A binder at this site on a bacterial head-tail adaptor protein faced a mixed surface: mostly β-strands, with aromatic and aliphatic side chains lying among acidic and basic ones. The problem was to cover the nonpolar patches without leaving nearby charges and backbone groups short of partners.

The target sequence was: MSIKLNHFIELFRVEQETDPDGFPVERDVFLASVRAYREDRYGSETWKNRSLFSTATTLFRIRRVPGITLDTRCVVVTEDGRHNILSVEDIRRKGLYWEILAERVDTEGVVKDG

The starting binder was an antibody Fv: VH: QVQLQQSGAELVKPGASVKLSCKASGYTFTDFSIYWVKQRPGQGLEWIGEIQTNSGYTNFNEKFKSKATLTVDKSSSTAYMQLSSLTSEDSAVYYCTRKFLLKYWGQGTLVTVSA VL: DIQMTQSPASLSVSVGETVTITCRASENINNQLAWYQQKQGKSPQLLVYAADALADGVPSRFSGSGSGTQYSLKINSLQSEDFGSYYCQHRDSSRLTFGGGTKLEIK

Structure prediction before any mutation:
Amino acid sequence: MSIKLNHFIELFRVEQETDPDGFPVERDVFLASVRAYREDRYGSETWKNRSLFSTATTLFRIRRVPGITLDTRCVVVTEDGRHNILSVEDIRRKGLYWEILAERVDTEGVVKDG
Amino acid sequence: QVQLQQSGAELVKPGASVKLSCKASGYTFTDFSIYWVKQRPGQGLEWIGEIQTNSGYTNFNEKFKSKATLTVDKSSSTAYMQLSSLTSEDSAVYYCTRKFLLKYWGQGTLVTVSA
Amino acid sequence: DIQMTQSPASLSVSVGETVTITCRASENINNQLAWYQQKQGKSPQLLVYAADALADGVPSRFSGSGSGTQYSLKINSLQSEDFGSYYCQHRDSSRLTFGGGTKLEIK
Repeated sequence: MSIKLNHFIELFRVEQETDPDGFPVERDVFLASVRAYREDRYGSETWKNRSLFSTATTLFRIRRVPGITLDTRCVVVTEDGRHNILSVEDIRRKGLYWEILAERVDTEGVVKDG
Repeated sequence: QVQLQQSGAELVKPGASVKLSCKASGYTFTDFSIYWVKQRPGQGLEWIGEIQTNSGYTNFNEKFKSKATLTVDKSSSTAYMQLSSLTSEDSAVYYCTRKFLLKYWGQGTLVTVSA
Repeated sequence: DIQMTQSPASLSVSVGETVTITCRASENINNQLAWYQQKQGKSPQLLVYAADALADGVPSRFSGSGSGTQYSLKINSLQSEDFGSYYCQHRDSSRLTFGGGTKLEIK
């Protein structure tokens, strides 16, 4: 069994900030750049047992990154765009790899379904 | 293909301001920050600041906070940098580059400040 | 702020030689380091990211290594097109920092 980490991704945490004029603004706080396994969704059949994540478009698998916490406040940025994290799971509960389920976001904030 | 097309060279007087543009194409503009980088002749690369194109959030190298203003126009997929109170120290090539490994760079805009 | 100290500042070498350029961070940067090549009159081009990952289209004679505070770019069997300037670069949560650069001259 092997995990091919042949893609590259950037991880950010989204935080709420206030600009100098007092208006709310979001800030992407850079966490890390890492290699990842990537799997794009092709219809719902491969993913039929994941009904809580019906909007998911992409699965990433990465080595655990020391010193950071990934959760649903985070995003994954790839060469082709921005993805909201839906869930993060510890693969086989060994603490070595994280499985990230994410949804691709378009320019108007509507998730594009492939 | 991702492209960052920068505005043309500028010849300006000391004390003036200049506004440089960086037009993006080939990708979703609001997915990635734009970074601005300065390079004086024969010298190294110096980060000026970042604009997060989705939110308008800006983050600056302290050296440039009072020199540079970063804005975006989402409808034209264009980032702008205004440089104010120009001096000879501002004569340089200015690059825009896109977030995600800083893989994509504009061609650079030469600004020459001449008395 | 994290400082990136790059050495040597310049290097004159012959085609076919192997060169190593180093970059030292003022604190542990956890392999979050990239290397760029800039040829005269051109924009910088990404060579290596994440300390040791070769960017697409970059010749295999380039390699990155290192961890913690010490990082290196190695160029095996230098070619005439490899002259130019090289920069290491780090990004943290708020800042982007370049090393001072290494000018590589082919002799």

H: and L: mark the binder's heavy and light chains, and unprefixed residues belong to the target. Numbering is sequential along each chain and follows no antibody scheme. Every structure and every effect on binding described here came from computation, not from measurement.

The starting design served as the current lead until a variant surpassed it. Trial 1 made the replacement H:Y57K in CDR-H2, where the tyrosine lay against V25 and R27. The modelled interaction became much weaker, and the variant could not be placed reliably on the target. Lysine probably suffered both from lacking a flat ring and from bringing a positive charge toward R27.

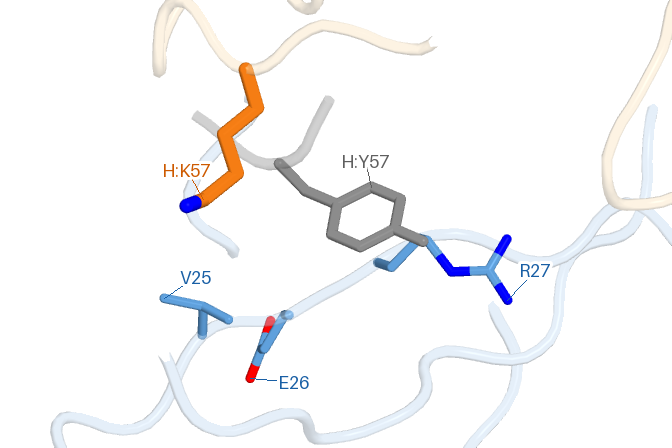
H:Y57K is shown with V25, E26 and R27, with the old side chain gray, the new one orange and target residues blue. Throughout, dashed lines are the polar contacts of just the one model drawn; a bond that most other predictions lack is treated as absent in the text.

Trial 2 tested H:F32I in CDR-H1, replacing a phenylalanine that rested on V77. This greatly weakened the modelled interaction, and no dependable binding geometry emerged. Isoleucine is also hydrophobic, so the ring's reach and shape may have mattered.

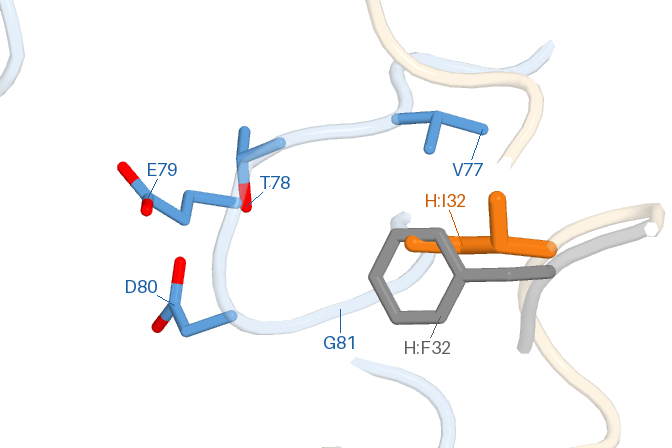
H:F32I is shown beside target residues V77 through G81.

Trial 3 paired H:Y57Q, at the V25 and R27 contact, with L:Y49W, at a framework position touching F8. The modelled interaction got weaker. L:W49 still met F8, but H:Q57 held only V25, while elsewhere H:D31 gained a salt bridge to K112 and H:N54 reached T107. Losing R27 was a plausible cause, although the replacements were not separated.

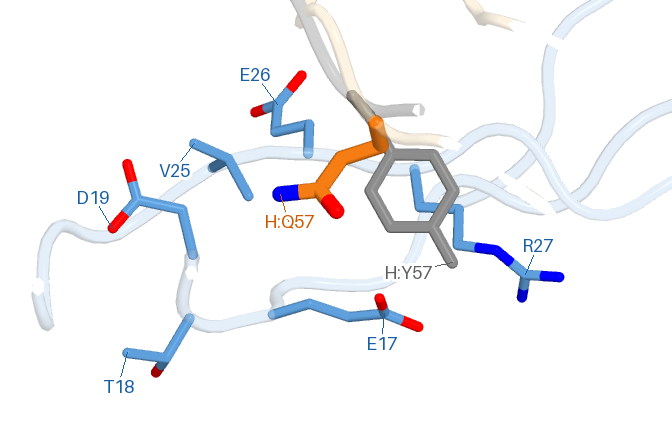
H:Y57Q is shown with E17 through D19 and V25 through R27.

In trial 4, H:L101I altered a CDR-H3 leucine that touched F8 and hydrogen-bonded to E10 through its backbone. The modelled interaction stayed about the same, and leucine was retained. Isoleucine preserved both contacts, which probably explained the tolerance, although the salt bridge from L:R91 to E10 disappeared.

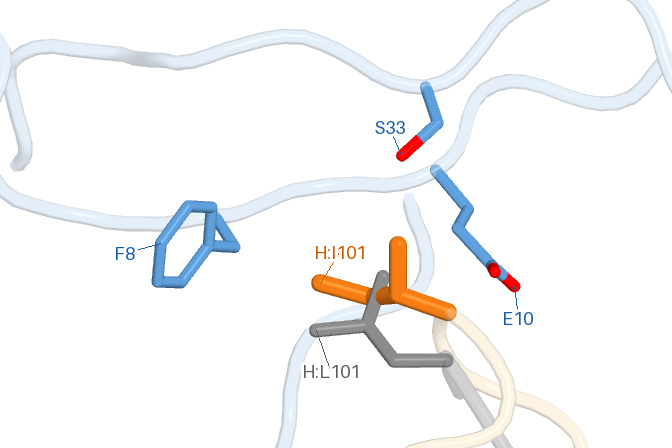
H:L101I is shown with F8, E10 and S33.

Trial 5, H:Y57D, put an acid in place of the ring lying on V25 and R27. A much weaker modelled interaction resulted. Aspartate touched V25 but formed no salt bridge with R27, and H:D31 lost its own to R104. With either charge faring badly here, packing against the arginine seemed more important than complementing it.

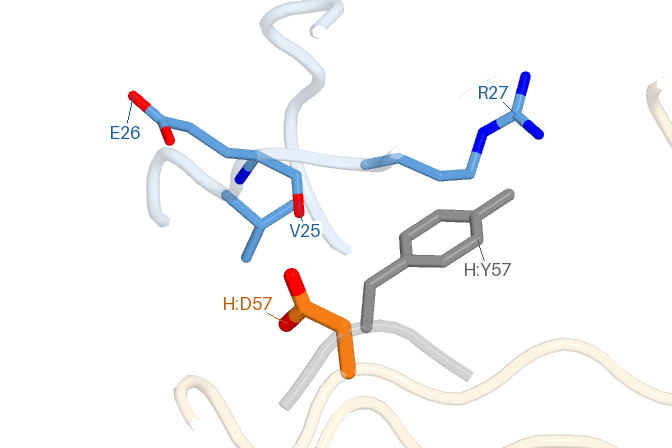
H:Y57D is shown with V25, E26 and R27.

Trial 6 introduced H:N54F in CDR-H2, where asparagine only grazed D28 and R82. The modelled interaction weakened. The phenylalanine settled against T107, so the contacts did not explain the loss.

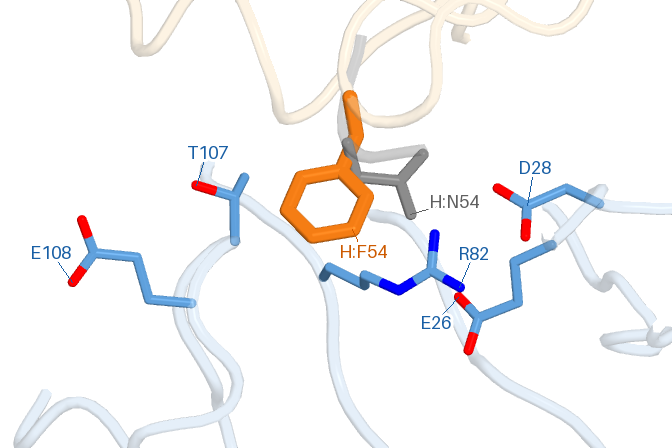
H:N54F is shown among E26, D28, R82, T107 and E108.

In trial 7, H:T28A trimmed a CDR-H1 threonine that leaned on T107. The modelled interaction was essentially unchanged, and the current lead stood. Alanine still reached T107, suggesting that the threonine hydroxyl contributed little.

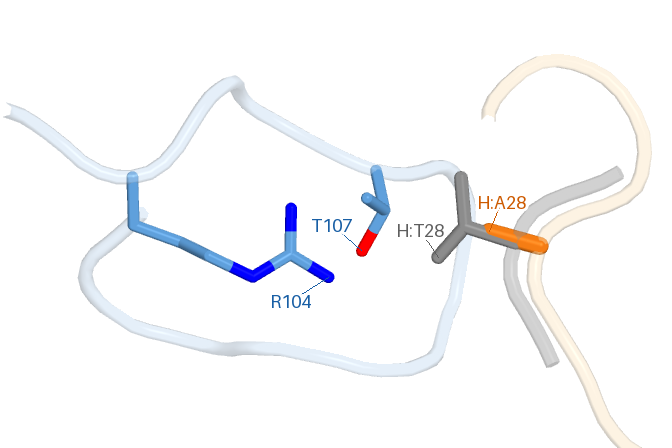
H:T28A is shown with R104 and T107.

Trial 8 combined H:T30E and H:F32L in CDR-H1, where threonine had brushed T107 and phenylalanine had covered V77. Together they made the modelled interaction weaker. H:E30 pressed against T107 and L:S93 gained a backbone hydrogen bond with F30, but H:L32 only skimmed V77, T78 and E79. As in trial 2, an aliphatic side chain seemed a poor substitute for this ring, though the glutamate may have shared the blame.

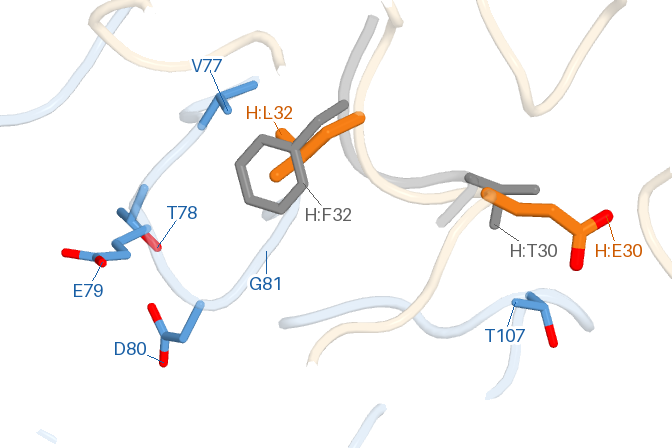
H:F32L and H:T30E are shown with V77 through G81 and T107.

Trial 9 exchanged two tyrosines, with H:Y57F over V25 and R27 and L:Y49H beside F8. The modelled interaction held roughly steady, and neither replacement was carried forward. Both new rings kept the old packing. Set against the lysine, glutamine and aspartate variants, this suggested that H:Y57 mattered more for its ring than for its hydroxyl.

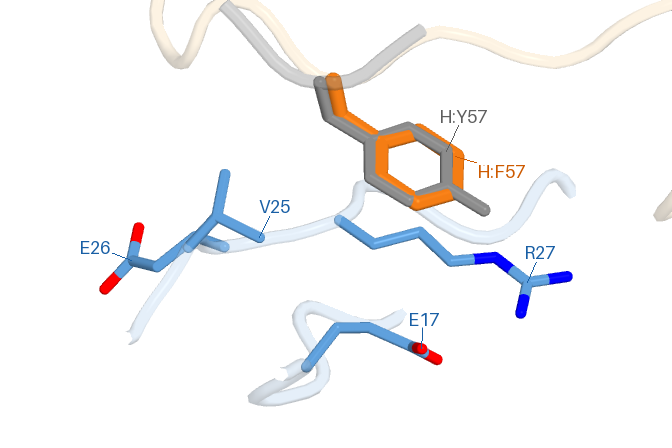
H:Y57F is shown with E17, V25, E26 and R27.

Trial 10 joined H:T28Q, at the T107 contact, to H:L101H, where leucine met F8 and its backbone bonded to E10. The modelled interaction grew stronger, and this variant became the current lead. H:Q28 stayed on T107, while H:H101 kept the leucine's contacts, packed against E10 and hydrogen-bonded to S33. Nearby, L:A53 reached F8, and L:R91 lost its salt bridge to E10. Histidine's ability to both pack and hydrogen-bond may have helped, but neither replacement was tested alone.

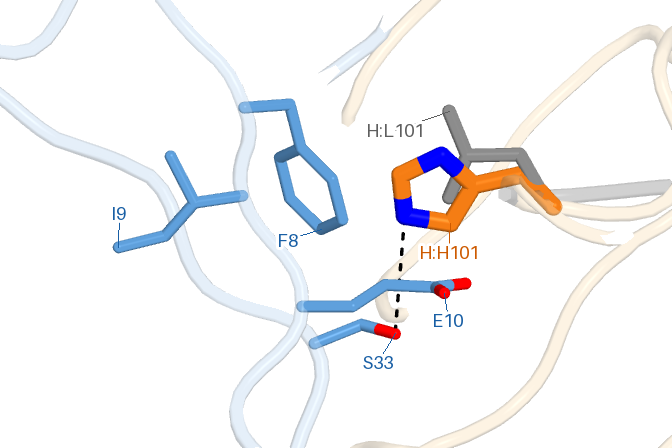
H:L101H is shown with F8, I9, E10 and S33.

Trial 11 made H:F100R in CDR-H3, where phenylalanine nestled between the stretches F8 to E10 and V77 to E79. The modelled interaction became far weaker, with no trustworthy placement of the antibody. Despite the flanking glutamates, this spot probably called for a nonpolar ring, and burying a charge there would have been costly.

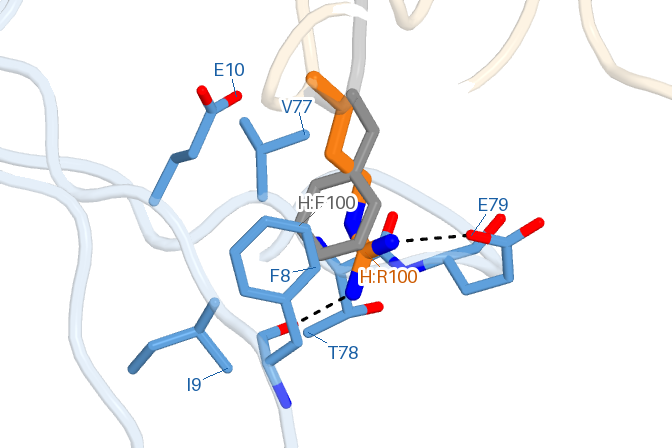
H:F100R is shown with F8 through E10 and V77 through E79.

In trial 12, H:S55K replaced a CDR-H2 serine that sat against E26 and hydrogen-bonded to its backbone. The result was a weaker modelled interaction. Lysine made only glancing contact with E26, and L:S93 lost a backbone hydrogen bond to R27, although H:R98 gained a salt bridge to E79. The long side chain apparently could not reproduce serine's close-range bond.

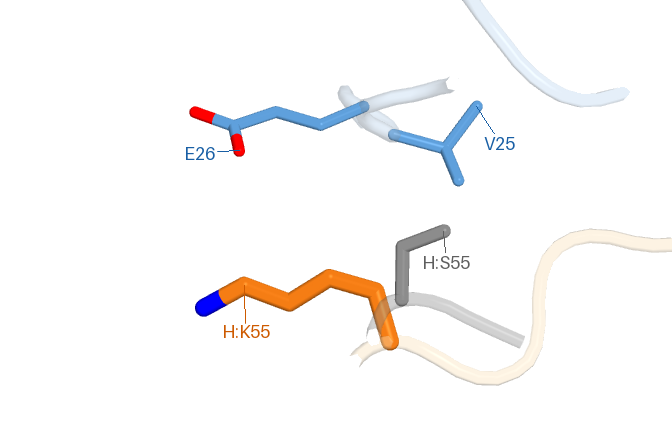
H:S55K is shown with V25 and E26.

Trial 13 tested L:Q32Y in CDR-L1, where glutamine touched A32 and hydrogen-bonded to the backbone of S33. This strengthened the modelled interaction, and the replacement joined H:T28Q and H:L101H in the current lead. Tyrosine kept those contacts and extended its packing to F30 and S33. Elsewhere, H:Q28 gained hydrogen bonds to T107 and the V105 backbone, and L:R91 recovered its salt bridge to E10 as H:H101 let go of that residue. The likely benefit was a ring that covered more surface without sacrificing the polar anchor.

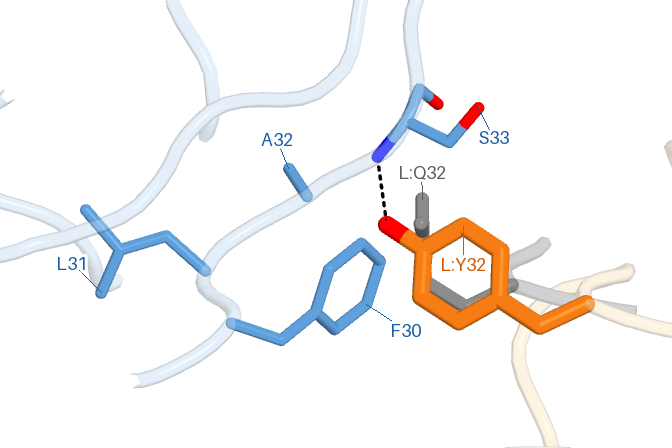
L:Q32Y is shown with F30, L31, A32 and S33.

Trial 14, H:S55I, replaced the serine bonded to the E26 backbone with a branched hydrocarbon. The modelled interaction weakened sharply. Isoleucine lay against E26 and R27 but could not make the hydrogen bond, and H:Q28 lost its bond to V105. Together with trial 12, this pointed to a need for a small hydrogen-bond donor.

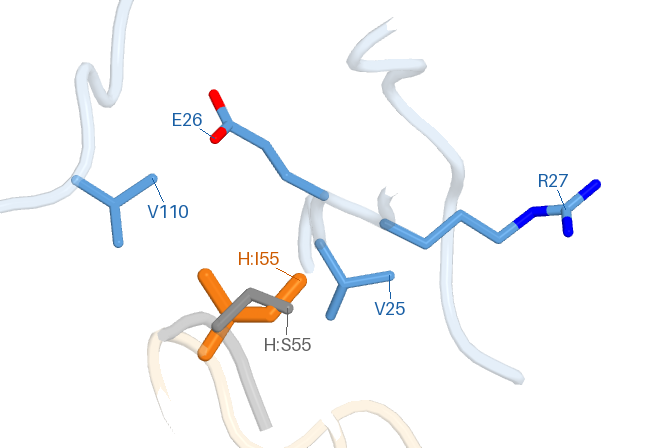
H:S55I is shown with V25, E26, R27 and V110.

Trial 15 combined H:F100N, at the ring contacting I9, E10 and V77 through E79, with L:S93M, at a CDR-L3 serine in faint contact with R27, V29 and F30. The modelled interaction was much weaker, and the complex had no reliable geometry. Removing the ring was the likelier cause, given trial 11, but an effect of methionine could not be excluded.

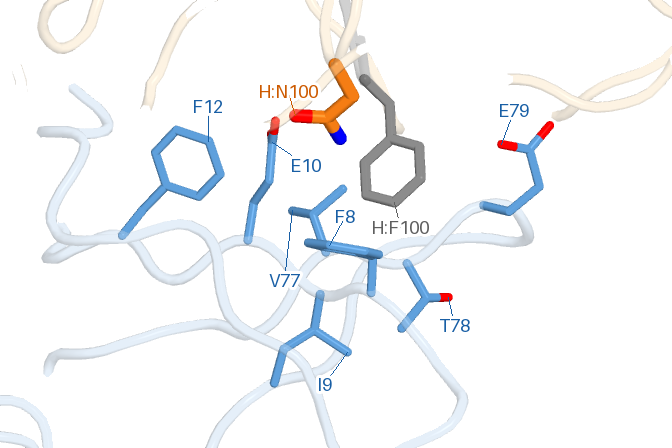
H:F100N is laid onto the earlier design's pose, with F8 through E10, F12 and V77 through E79.

Trial 16 paired H:Y57W with H:K99S. In the current lead, the tyrosine lay on V25 and R27 and hydrogen-bonded to R27, while the CDR-H3 lysine touched F12. The modelled interaction got stronger, and both replacements were kept. H:W57 preserved the packing and hydrogen-bonded to E17, whereas H:S99 had no persistent target contact. L:S93 gained a backbone hydrogen bond to R27, and H:Q28 lost its bonds to V105 and T107. The indole fitted the apparent preference for a ring, but removing a lysine that was costly to desolvate might also have helped, and the trial could not divide the credit.

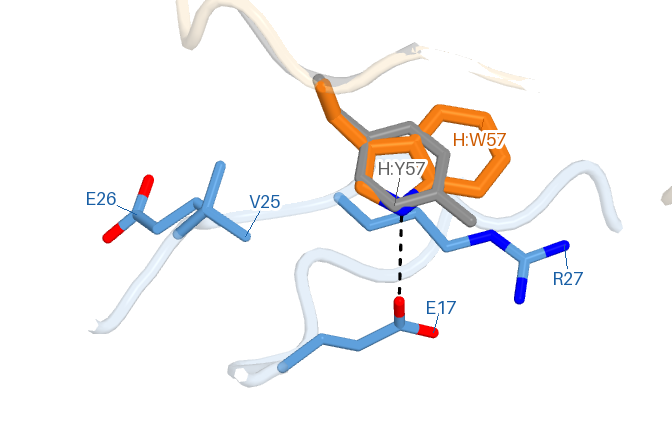
H:Y57W is shown with E17, V25, E26 and R27.

That variant was the best overall, with a modelled interaction far stronger than the starting design's. It carried H:T28Q, H:Y57W, H:K99S, H:L101H and L:Q32Y.

Its sequence was: VH: QVQLQQSGAELVKPGASVKLSCKASGYQFTDFSIYWVKQRPGQGLEWIGEIQTNSGWTNFNEKFKSKATLTVDKSSSTAYMQLSSLTSEDSAVYYCTRSFHLKYWGQGTLVTVSA VL: DIQMTQSPASLSVSVGETVTITCRASENINNYLAWYQQKQGKSPQLLVYAADALADGVPSRFSGSGSGTQYSLKINSLQSEDFGSYYCQHRDSSRLTFGGGTKLEIK

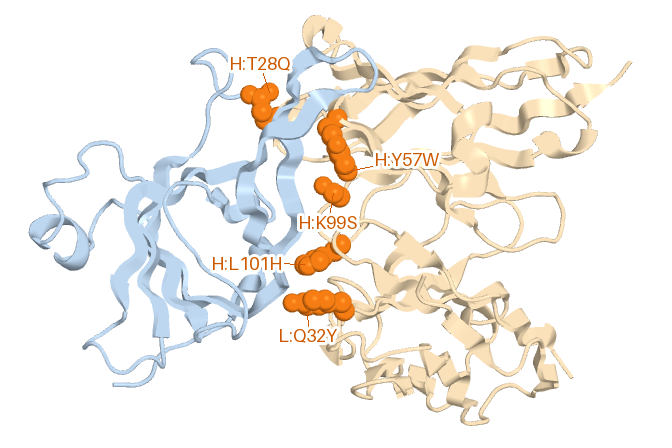
The whole final complex is shown with the target pale blue, the binder pale orange and the side chains that differ from the start as orange spheres.

Overall, the predictions favored aromatic rings spread across the target's strands: H:F100 between I9, E10 and V77 through E79, H:F32 on V77, H:W57 over V25 and R27, and L:Y32 on F30 and S33. Rings that also offered a hydrogen bond featured in every gain, although only L:Q32Y was isolated. F8 was covered by H:H101, L:Y49, L:A50 and L:A53, and some variation was tolerated there, as it was at H:28.

Around this packing, the predictions favored a small donor, H:S55, against the E26 backbone. The best design also held salt bridges from H:D31 to R104 and from H:R98 to E79, though neither was tested directly. The changes to avoid, by the same predictions, were nonaromatic polar or charged side chains at H:57 and H:100, aliphatic substitutes at H:32, phenylalanine at H:54, and bulkier residues at H:55 that gave up the backbone hydrogen bond.